Recognition of SirA by an antibody Fv

The lone cysteine in this sequence of SirA, a response regulator from Gammaproteobacteria, sits in a loop just before a helix. Around it lies the binding site considered here, with proline, valine and methionine side chains close by and an aspartate on a second helix.

The target sequence is: MPTFDKELDTSGLNCPMPVMKTKKMLQSLEAGQVLHLLATDVGTKSDIPALVNKTGDQIVETSEEGGKFHFYIRKAS

The starting antibody Fv is: VH: QVQLQQSGPRLVRPSQTLSLTCAISGDSGSTEYYEESWIRQSPSRGLEWLGRTITVLEQRNEYAVSVKSRITVNPDTSRNQFTLQLNSVTPEDTALYYCARTKQLGDDYVLDYWGQGTLVTVSS VL: QSALTQPASVSGSPGQSITISCTGTSSDFRGFLQLTWYQQHPDKAPKVLLYYVSKRPSGVSSRFSGSKSGNTASLTISGLQAEDQADYHCSSYTSNSQYVFGGGTKLTVL

Predicted structure:
Amino acid sequence: MPTFDKELDTSGLNCPMPVMKTKKMLQSLEAGQVLHLLATDVGTKSDIPALVNKTGDQIVETSEEGGKFHFYIRKAS
Amino acid sequence: QVQLQQSGPRLVRPSQTLSLTCAISGDSGSTEYYEESWIRQSPSRGLEWLGRTITVLEQRNEYAVSVKSRITVNPDTSRNQFTLQLNSVTPEDTALYYCARTKQLGDDYVLDYWGQGTLVTVSS
Amino acid sequence: QSALTQPASVSGSPGQSITISCTGTSSDFRGFLQLTWYQQHPDKAPKVLLYYVSKRPSGVSSRFSGSKSGNTASLTISGLQAEDQADYHCSSYTSNSQYVFGGGTKLTVL
Repeated sequence: MPTFDKELDTSGLNCPMPVMKTKKMLQSLEAGQVLHLLATDVGTKSDIPALVNKTGDQIVETSEEGGKFHFYIRKAS
Repeated sequence: QVQLQQSGPRLVRPSQTLSLTCAISGDSGSTEYYEESWIRQSPSRGLEWLGRTITVLEQRNEYAVSVKSRITVNPDTSRNQFTLQLNSVTPEDTALYYCARTKQLGDDYVLDYWGQGTLVTVSS
Repeated sequence: QSALTQPASVSGSPGQSITISCTGTSSDFRGFLQLTWYQQHPDKAPKVLLYYVSKRPSGVSSRFSGSKSGNTASLTISGLQAEDQADYHCSSYTSNSQYVFGGGTKLTVL
């Protein structure tokens, strides 16, 4: 698993809650920090990449493990 | 204050398309998310969610499995409205139809803005 | 038949407490994390009474409370009043993003 600075578990939450919570968490990160996001909502597979593209941050890894979607997102400098 | 006002026919023939419009008025508070849904209610089925259009980052639609082959929900943000089209109706589609929109409660979103309801009868 | 099962009716006298159940499988409904209770008076649209199982919007009396245990969520109304006579619906998202309402419960205040 990649290293990360903060973790956000949105398991069990339906759209839009994973996206909205992720946006709020990314706003609190310093440049270069990595967020580990866990989600179960299938919509996150399209919504999280779209969010990150709009904020200018970077998805550094994704995976599916333990019935959850995993996103590792680095805050842009 | 947000208000939802419905319009559309009250009688539709079997095999035709049911079309309803929901107009939104009131406070224009800025939000990054809204969901606009259609729900119907009948004595035999109670409340039944039909589908929604979702705008978070991009617009998309999700539909109830029971109607997904026949339904379209279309947003029209330029007119502050959204529509329902339900194709190939039968008498089982007779119901009181509601439109609804998300209301923000704290950091959460729930369907708590509802239209007045439109009773649609499907009959020959 | 809804995948969320509610009793068709319940009744109580003023001042009593009553409980309305909403039963499904917690795996199908994401552990009931976003379970919502609606109150619906005759000829009116539903109104949110509780959301996220137990959260109360501003303006909803503390006589209304919610809980969950296993596959059952519960709405409890304490200090029953005549104005509480209404239909009550639970709702939740399924794991496949379907929004489902329970069959509804008619509460009669005797």

Every structure and outcome described here is computed, and none is measured. Binder residues are labelled VH or VL and numbered sequentially along each chain, and residues without a chain label belong to SirA. Each design makes one replacement in the parent, the best design so far.

At the start, VH covers Cys15, Pro16, Val19 and Met20, reaches Ala50 and Leu51, and forms salt bridges with Lys23, Lys24 and Asp47. VL meets the loop from Gly12 to Asn14.

The first design changes VL Arg30 to Glu in CDR-L1, where the arginine rests against Gly12 and hydrogen bonds to Asn14. Following this replacement, the Fv is predicted to bind about as strongly as before, and the parent stands. The glutamate finds no lasting contact, which suggests that the arginine's contacts bring little net benefit.

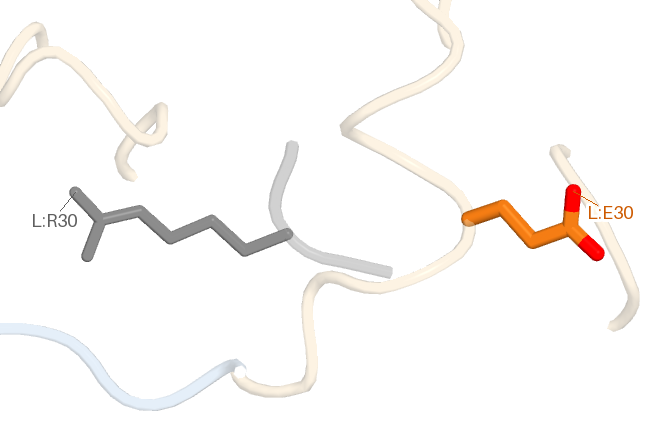
VL Arg30 to Glu, with the old binder laid onto the new pose, the old side chain gray and the new one orange; SirA residues, blue in close-ups, are too distant to be drawn here. Here and below, any dashes link polar atoms that lie close in one sampled model; only those that persist from model to model count as bonds in the text.

In CDR-H2, VH Val56 to Leu lengthens a side chain that touches Val19. This variant is predicted to bind more strongly than the parent, and it becomes the new parent. The leucine keeps Val19 and also reaches Pro16, so its extra carbon probably lets it cover more of this nonpolar patch.

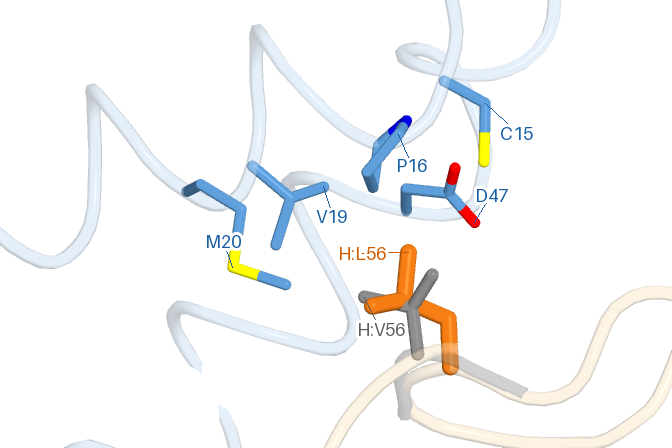
VH Val56 to Leu, with SirA Cys15, Pro16, Val19, Met20 and Asp47.

VH Asp108 to Glu extends a CDR-H3 acid that only grazes Met17. The modelled complex is about equally stable, and the aspartate stays. The glutamate has no regular partner, and VH Tyr109 loses its contact with Met20. Keeping the charge may be enough to preserve what this position contributes.

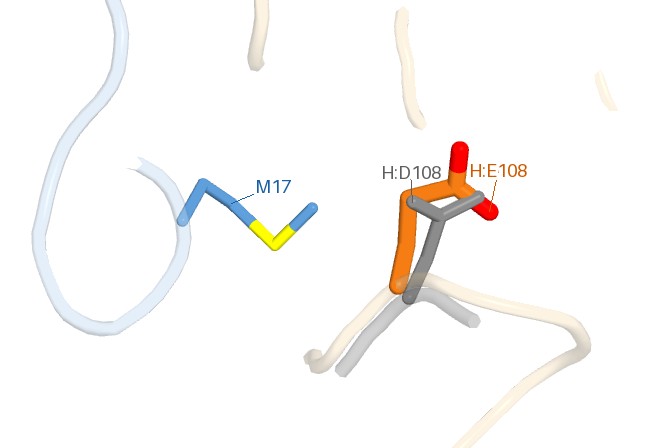
VH Asp108 to Glu, beside SirA Met17.

VL Ser95 to Phe puts a ring in CDR-L3, where the serine lightly brushes Thr40 and Val42. Predicted affinity roughly matches that of the parent, which is retained. The new residue hydrogen bonds to Val42, backbone to backbone. Such a bond needs no particular side chain, and the ring appears to add little.

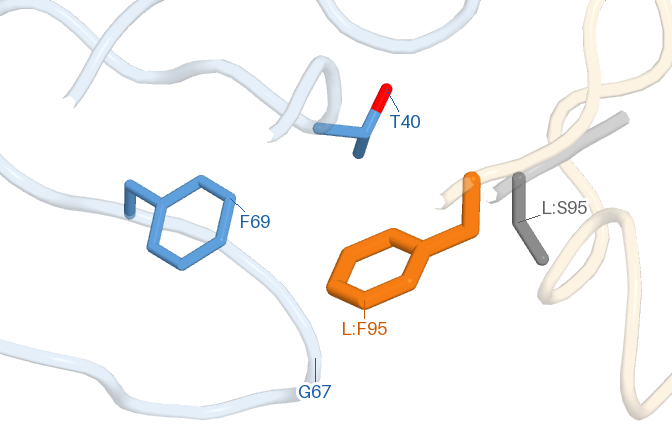
VL Ser95 to Phe, with SirA Thr40, Gly67 and Phe69.

VH Arg60 to Val replaces the CDR-H2 residue that forms a salt bridge with Asp47. The Fv is now expected to bind more weakly, so the arginine is kept. Valine makes no sustained contact with SirA, presumably because it has neither the reach nor the charge to engage the aspartate.

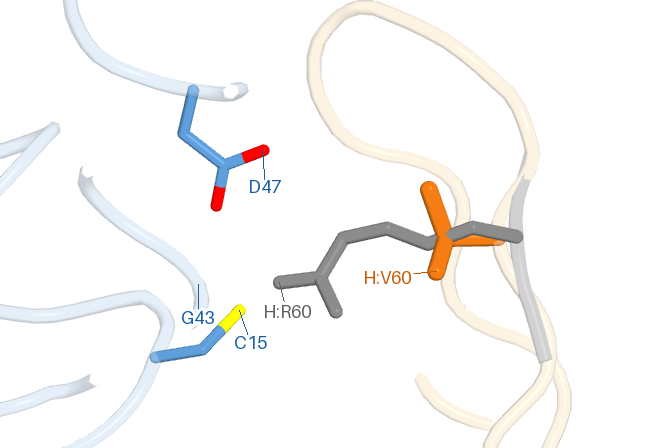
VH Arg60 to Val, with SirA Cys15, Gly43 and Asp47.

Also in CDR-H2, VH Leu57 to Tyr enlarges a side chain lying against Ala50 and Leu51. The variant is expected to bind on par with the parent and is not carried forward. Tyrosine keeps both contacts and adds Val19 and Lys54, while VH Leu56 comes against Asp47. The wider footprint brings no evident gain, perhaps because leucine already covers the useful nonpolar surface.

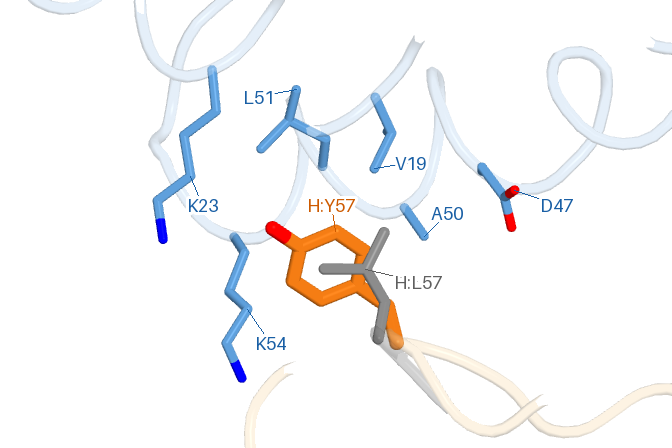
VH Leu57 to Tyr, with SirA residues including Val19, Ala50, Leu51 and Lys54.

VH Arg60 to Tyr exchanges the ionic partner of Asp47 for a polar aromatic residue. The computed complex is less stable, and the parent stands. Tyrosine lies against Asp47 and hydrogen bonds to it, while VH Tyr33 loses a contact with Met20. A neutral hydrogen bond seems an inadequate substitute for the charge pair.

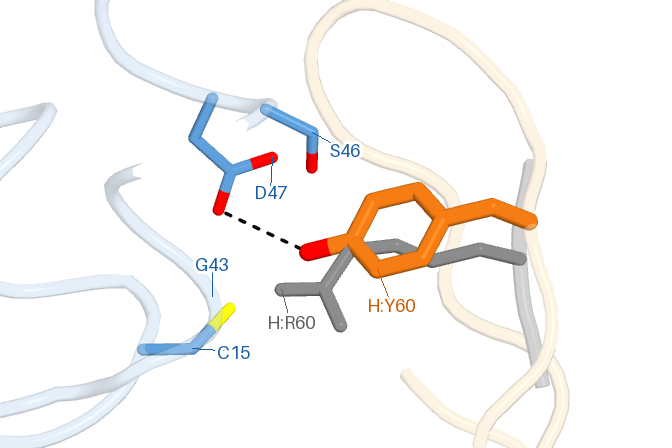
VH Arg60 to Tyr, with SirA Cys15, Gly43, Ser46 and Asp47.

VL Arg30 to Val shortens a side chain that, in the current parent, leans on Thr40. Predicted affinity increases, and this design becomes the parent, with VH Leu56 retained. The valine settles against Gly12. Since glutamate brought no gain here, the benefit may come from having a small, uncharged residue beside the target loop in place of a long, charged one.

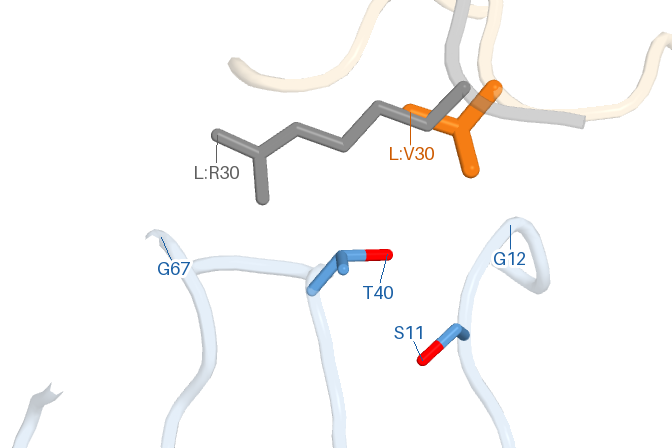
VL Arg30 to Val, with SirA Ser11, Gly12, Thr40 and Gly67.

VH Lys103 to Gln neutralizes a CDR-H3 residue that has no persistent contact with SirA. Following the replacement, predicted binding is about as strong as before, and the lysine stays. Glutamine is likewise unengaged, so this charge probably has little role in recognition.

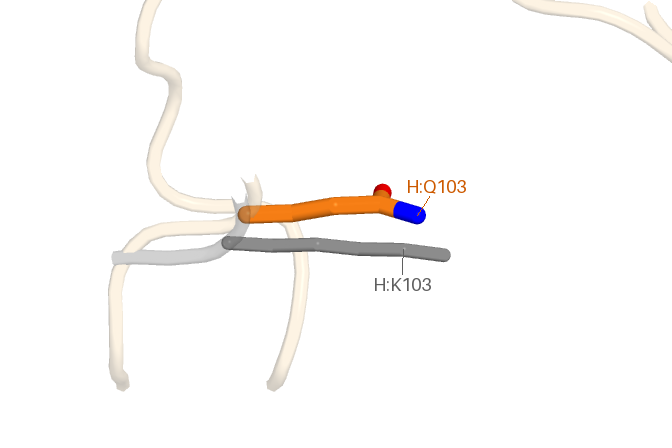
VH Lys103 to Gln, with no SirA residue near enough to be drawn.

VL Ser95 to Ala removes the hydroxyl from the residue that skims Thr40 and Val42. This variant is expected to bind much like the parent, which is kept. Alanine makes the same main-chain hydrogen bond to Val42 as phenylalanine, supporting the view that side-chain size matters little here.

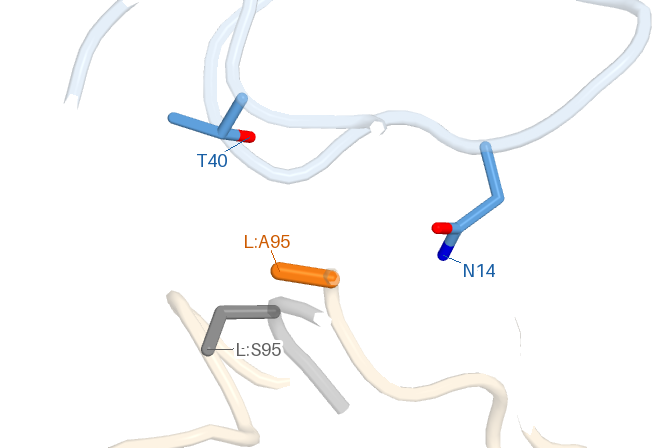
VL Ser95 to Ala, with SirA Asn14 and Thr40.

In CDR-L1, VL Gln34 to Glu turns an amide into an acid. The glutamine contacts Leu13 and Asn14 and hydrogen bonds to the Asn14 backbone. The modelled complex is less stable, and the replacement is dropped. Glutamate makes the same contacts, so these do not explain the loss. One possible cause is the cost of partly burying a negative charge without a positive partner.

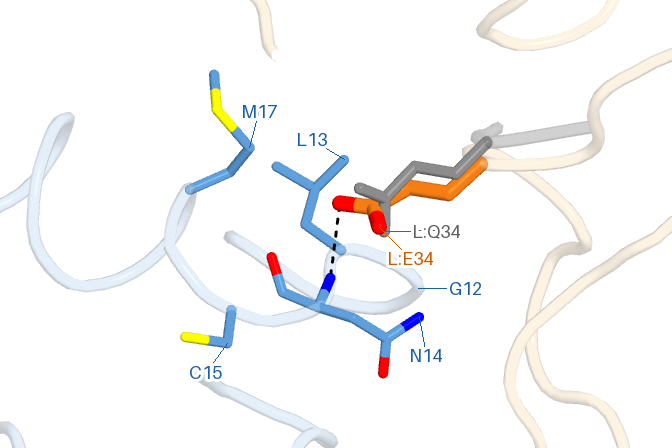
VL Gln34 to Glu, with SirA Gly12, Leu13, Asn14, Cys15 and Met17.

VH Arg60 to Glu reverses the charge of the residue paired with Asp47. Predicted affinity falls far below that of the parent, which stands. The glutamate holds no contact, and the Fv shifts on the target. VH Ile54 moves from Cys15 to Pro16, VH Leu56 leaves Pro16, and VH Glu32 leaves Met20. Lys21 gains a backbone hydrogen bond with VH Asp107 and a salt bridge with VH Asp108. Repulsion from Asp47, added to the loss of the original salt bridge, is the likely cause.

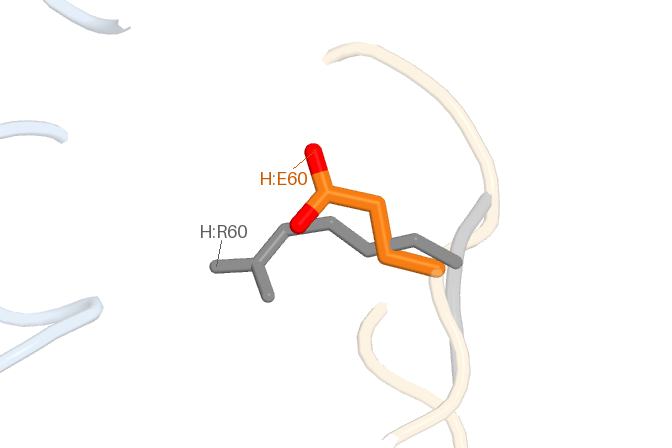
VH Arg60 to Glu, with the old binder laid onto the new pose and no SirA residue close enough to be drawn.

VL Leu33 to Ile moves the branch point of a CDR-L1 side chain that rests on Gly12 and Leu13. The Fv is expected to bind about as strongly as before, and leucine is retained. Isoleucine touches the same residues, suggesting that this part of the loop accepts either nonpolar shape.

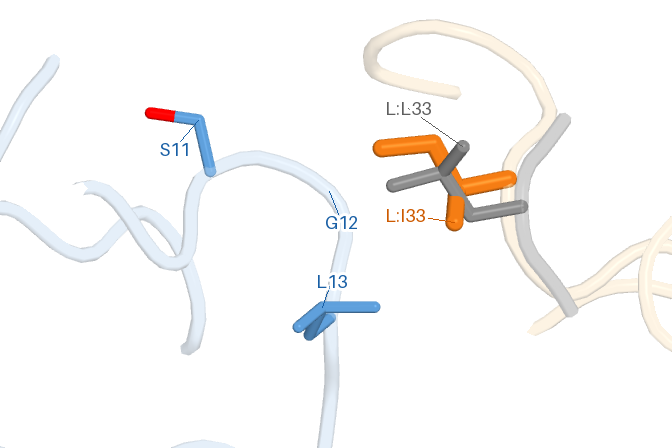
VL Leu33 to Ile, with SirA Ser11, Gly12 and Leu13.

VL Val30 to Gly removes the side chain that meets Gly12. The variant is predicted to bind on par with the parent, so valine stays. Glycine has no steady partner, but VL Phe32 now lies against Gly12, Leu13 and Asn14. Meanwhile VL Leu33 leaves Gly12, VL Gln34 loses its hydrogen bond to Asn14, and VH Ile54 leaves Cys15. These changes may offset one another, and the result fits the idea that valine's advantage comes largely from removing a long, charged residue.

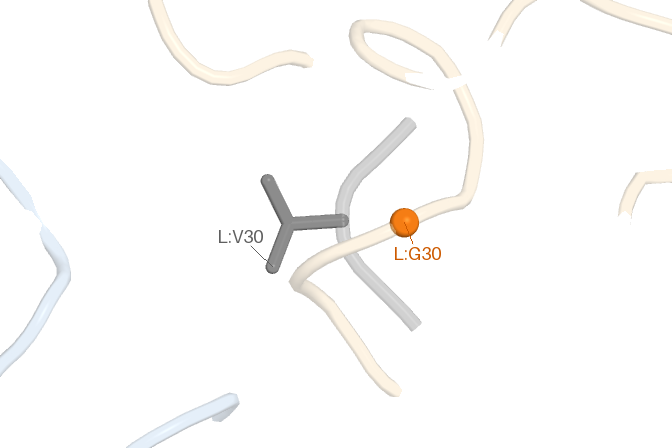
VL Val30 to Gly, with the old binder laid onto the new pose and no SirA residue within drawing range.

In CDR-H1, VH Glu32 to Asp shortens an acid that lies on Met20 and forms a salt bridge with Lys23. The computed complex is about equally stable, and the parent is unchanged. Aspartate maintains neither contact. This salt bridge may be worth little, as is common for ion pairs exposed to water.

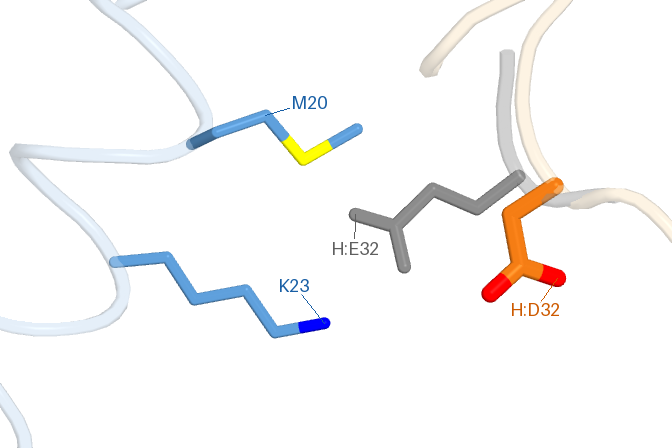
VH Glu32 to Asp, with SirA Met20 and Lys23.

VL Gln34 to Thr puts a shorter, neutral residue where glutamine touches Leu13 and Asn14 and bonds to the Asn14 backbone. Predicted affinity rises, and this design becomes the parent. Threonine only grazes Gly12 and Asn14, so the contacts do not account for the gain. A compact side chain may let the target loop settle more easily, without the charge that glutamate brings.

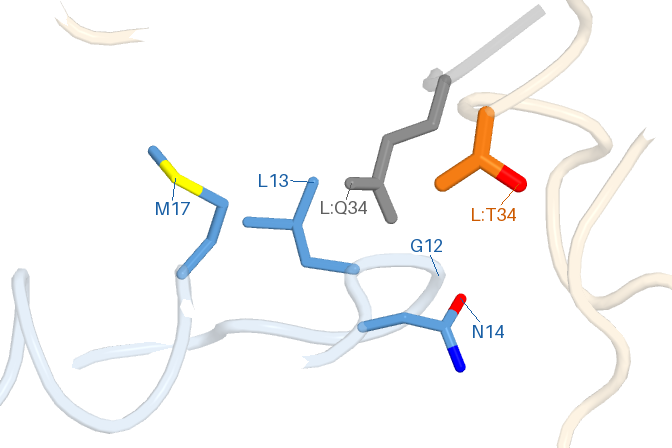
VL Gln34 to Thr, with SirA Gly12, Leu13, Asn14 and Met17.

VL Tyr52 to Phe takes the hydroxyl from a CDR-L2 ring in marginal contact with Leu13 and Met17. Following this replacement, the Fv is predicted to bind more weakly, and tyrosine is kept. Phenylalanine has the same faint contacts, while VH Leu57 loses touch with Val19. The local contacts offer no explanation, although the hydroxyl might help to position the binder's own loops.

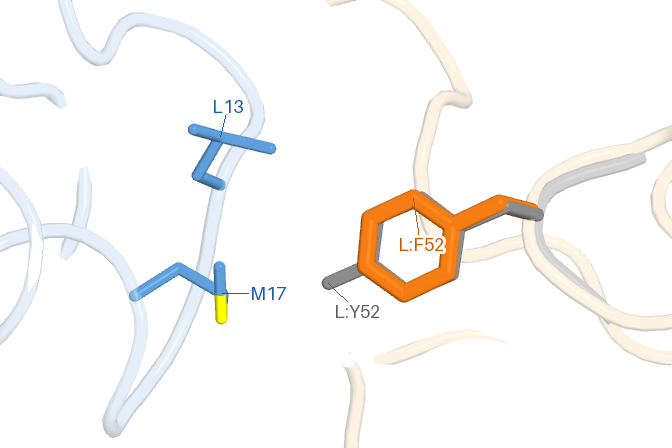
VL Tyr52 to Phe, with SirA Leu13 and Met17.

VH Asp108 to Thr removes the charge from the CDR-H3 residue that brushes Met17. The variant is expected to show weaker binding than the parent and is set aside. Threonine still brushes Met17, and VH Glu32 loses its contact with Met20. Because glutamate is tolerated here, the negative charge may be what counts, possibly through longer-range attraction to the lysines of the neighbouring SirA helix.

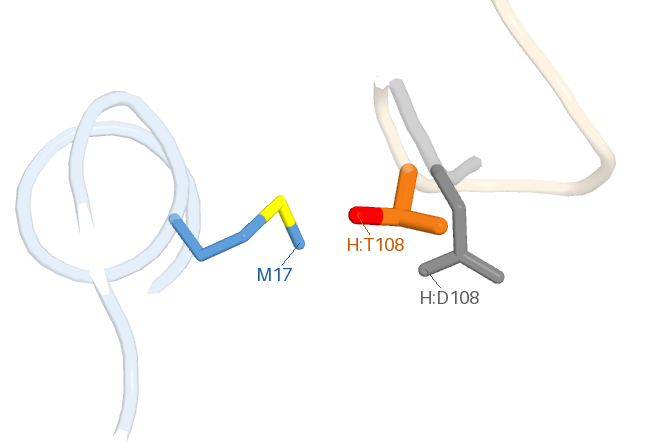
VH Asp108 to Thr, beside SirA Met17.

The best design overall combines VH Val56 to Leu, VL Arg30 to Val and VL Gln34 to Thr. Its predicted binding is far better than that of the starting Fv, and its interface is modelled with moderate confidence.

Its sequence is: VH: QVQLQQSGPRLVRPSQTLSLTCAISGDSGSTEYYEESWIRQSPSRGLEWLGRTITLLEQRNEYAVSVKSRITVNPDTSRNQFTLQLNSVTPEDTALYYCARTKQLGDDYVLDYWGQGTLVTVSS VL: QSALTQPASVSGSPGQSITISCTGTSSDFVGFLTLTWYQQHPDKAPKVLLYYVSKRPSGVSSRFSGSKSGNTASLTISGLQAEDQADYHCSSYTSNSQYVFGGGTKLTVL

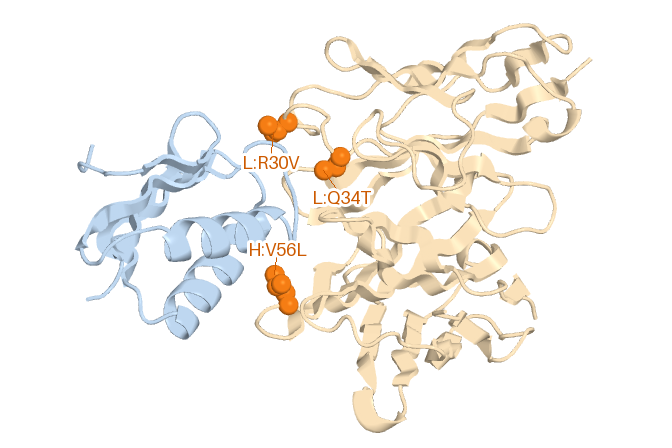
The whole final complex, with SirA pale blue, the Fv pale orange and the side chains that differ from the start shown as orange spheres.

Against this face of SirA, the predictions favor a long, positive side chain opposite Asp47, supplied by VH Arg60, next to broad nonpolar coverage. VH Leu56 spans Pro16 and Val19, VH Tyr33 meets Pro16, and VH Tyr109 covers Pro16 and Met20. VH Leu57, for which tyrosine also serves, reaches from Val19 to Asp47, Ala50, Leu51 and Lys54. The salt bridge from VH Glu32 to Lys23 appears dispensable.

Along the loop from Gly12 to Asn14, the predictions favor compact, uncharged residues at VL positions 30 and 34, with leucine or isoleucine at VL position 33. CDR-L3 completes the interface: VL Tyr93 and VL Thr94 engage Asn14, VL Ser97 hydrogen bonds to Asp41, and the backbone of VL Ser95 bonds to that of Val42. The changes the predictions disfavor are a neutral residue or, above all, an acid at VH position 60, an acid at VL position 34, and the loss of either the VL Tyr52 hydroxyl or the acid at VH position 108, even though those two residues scarcely touch the target.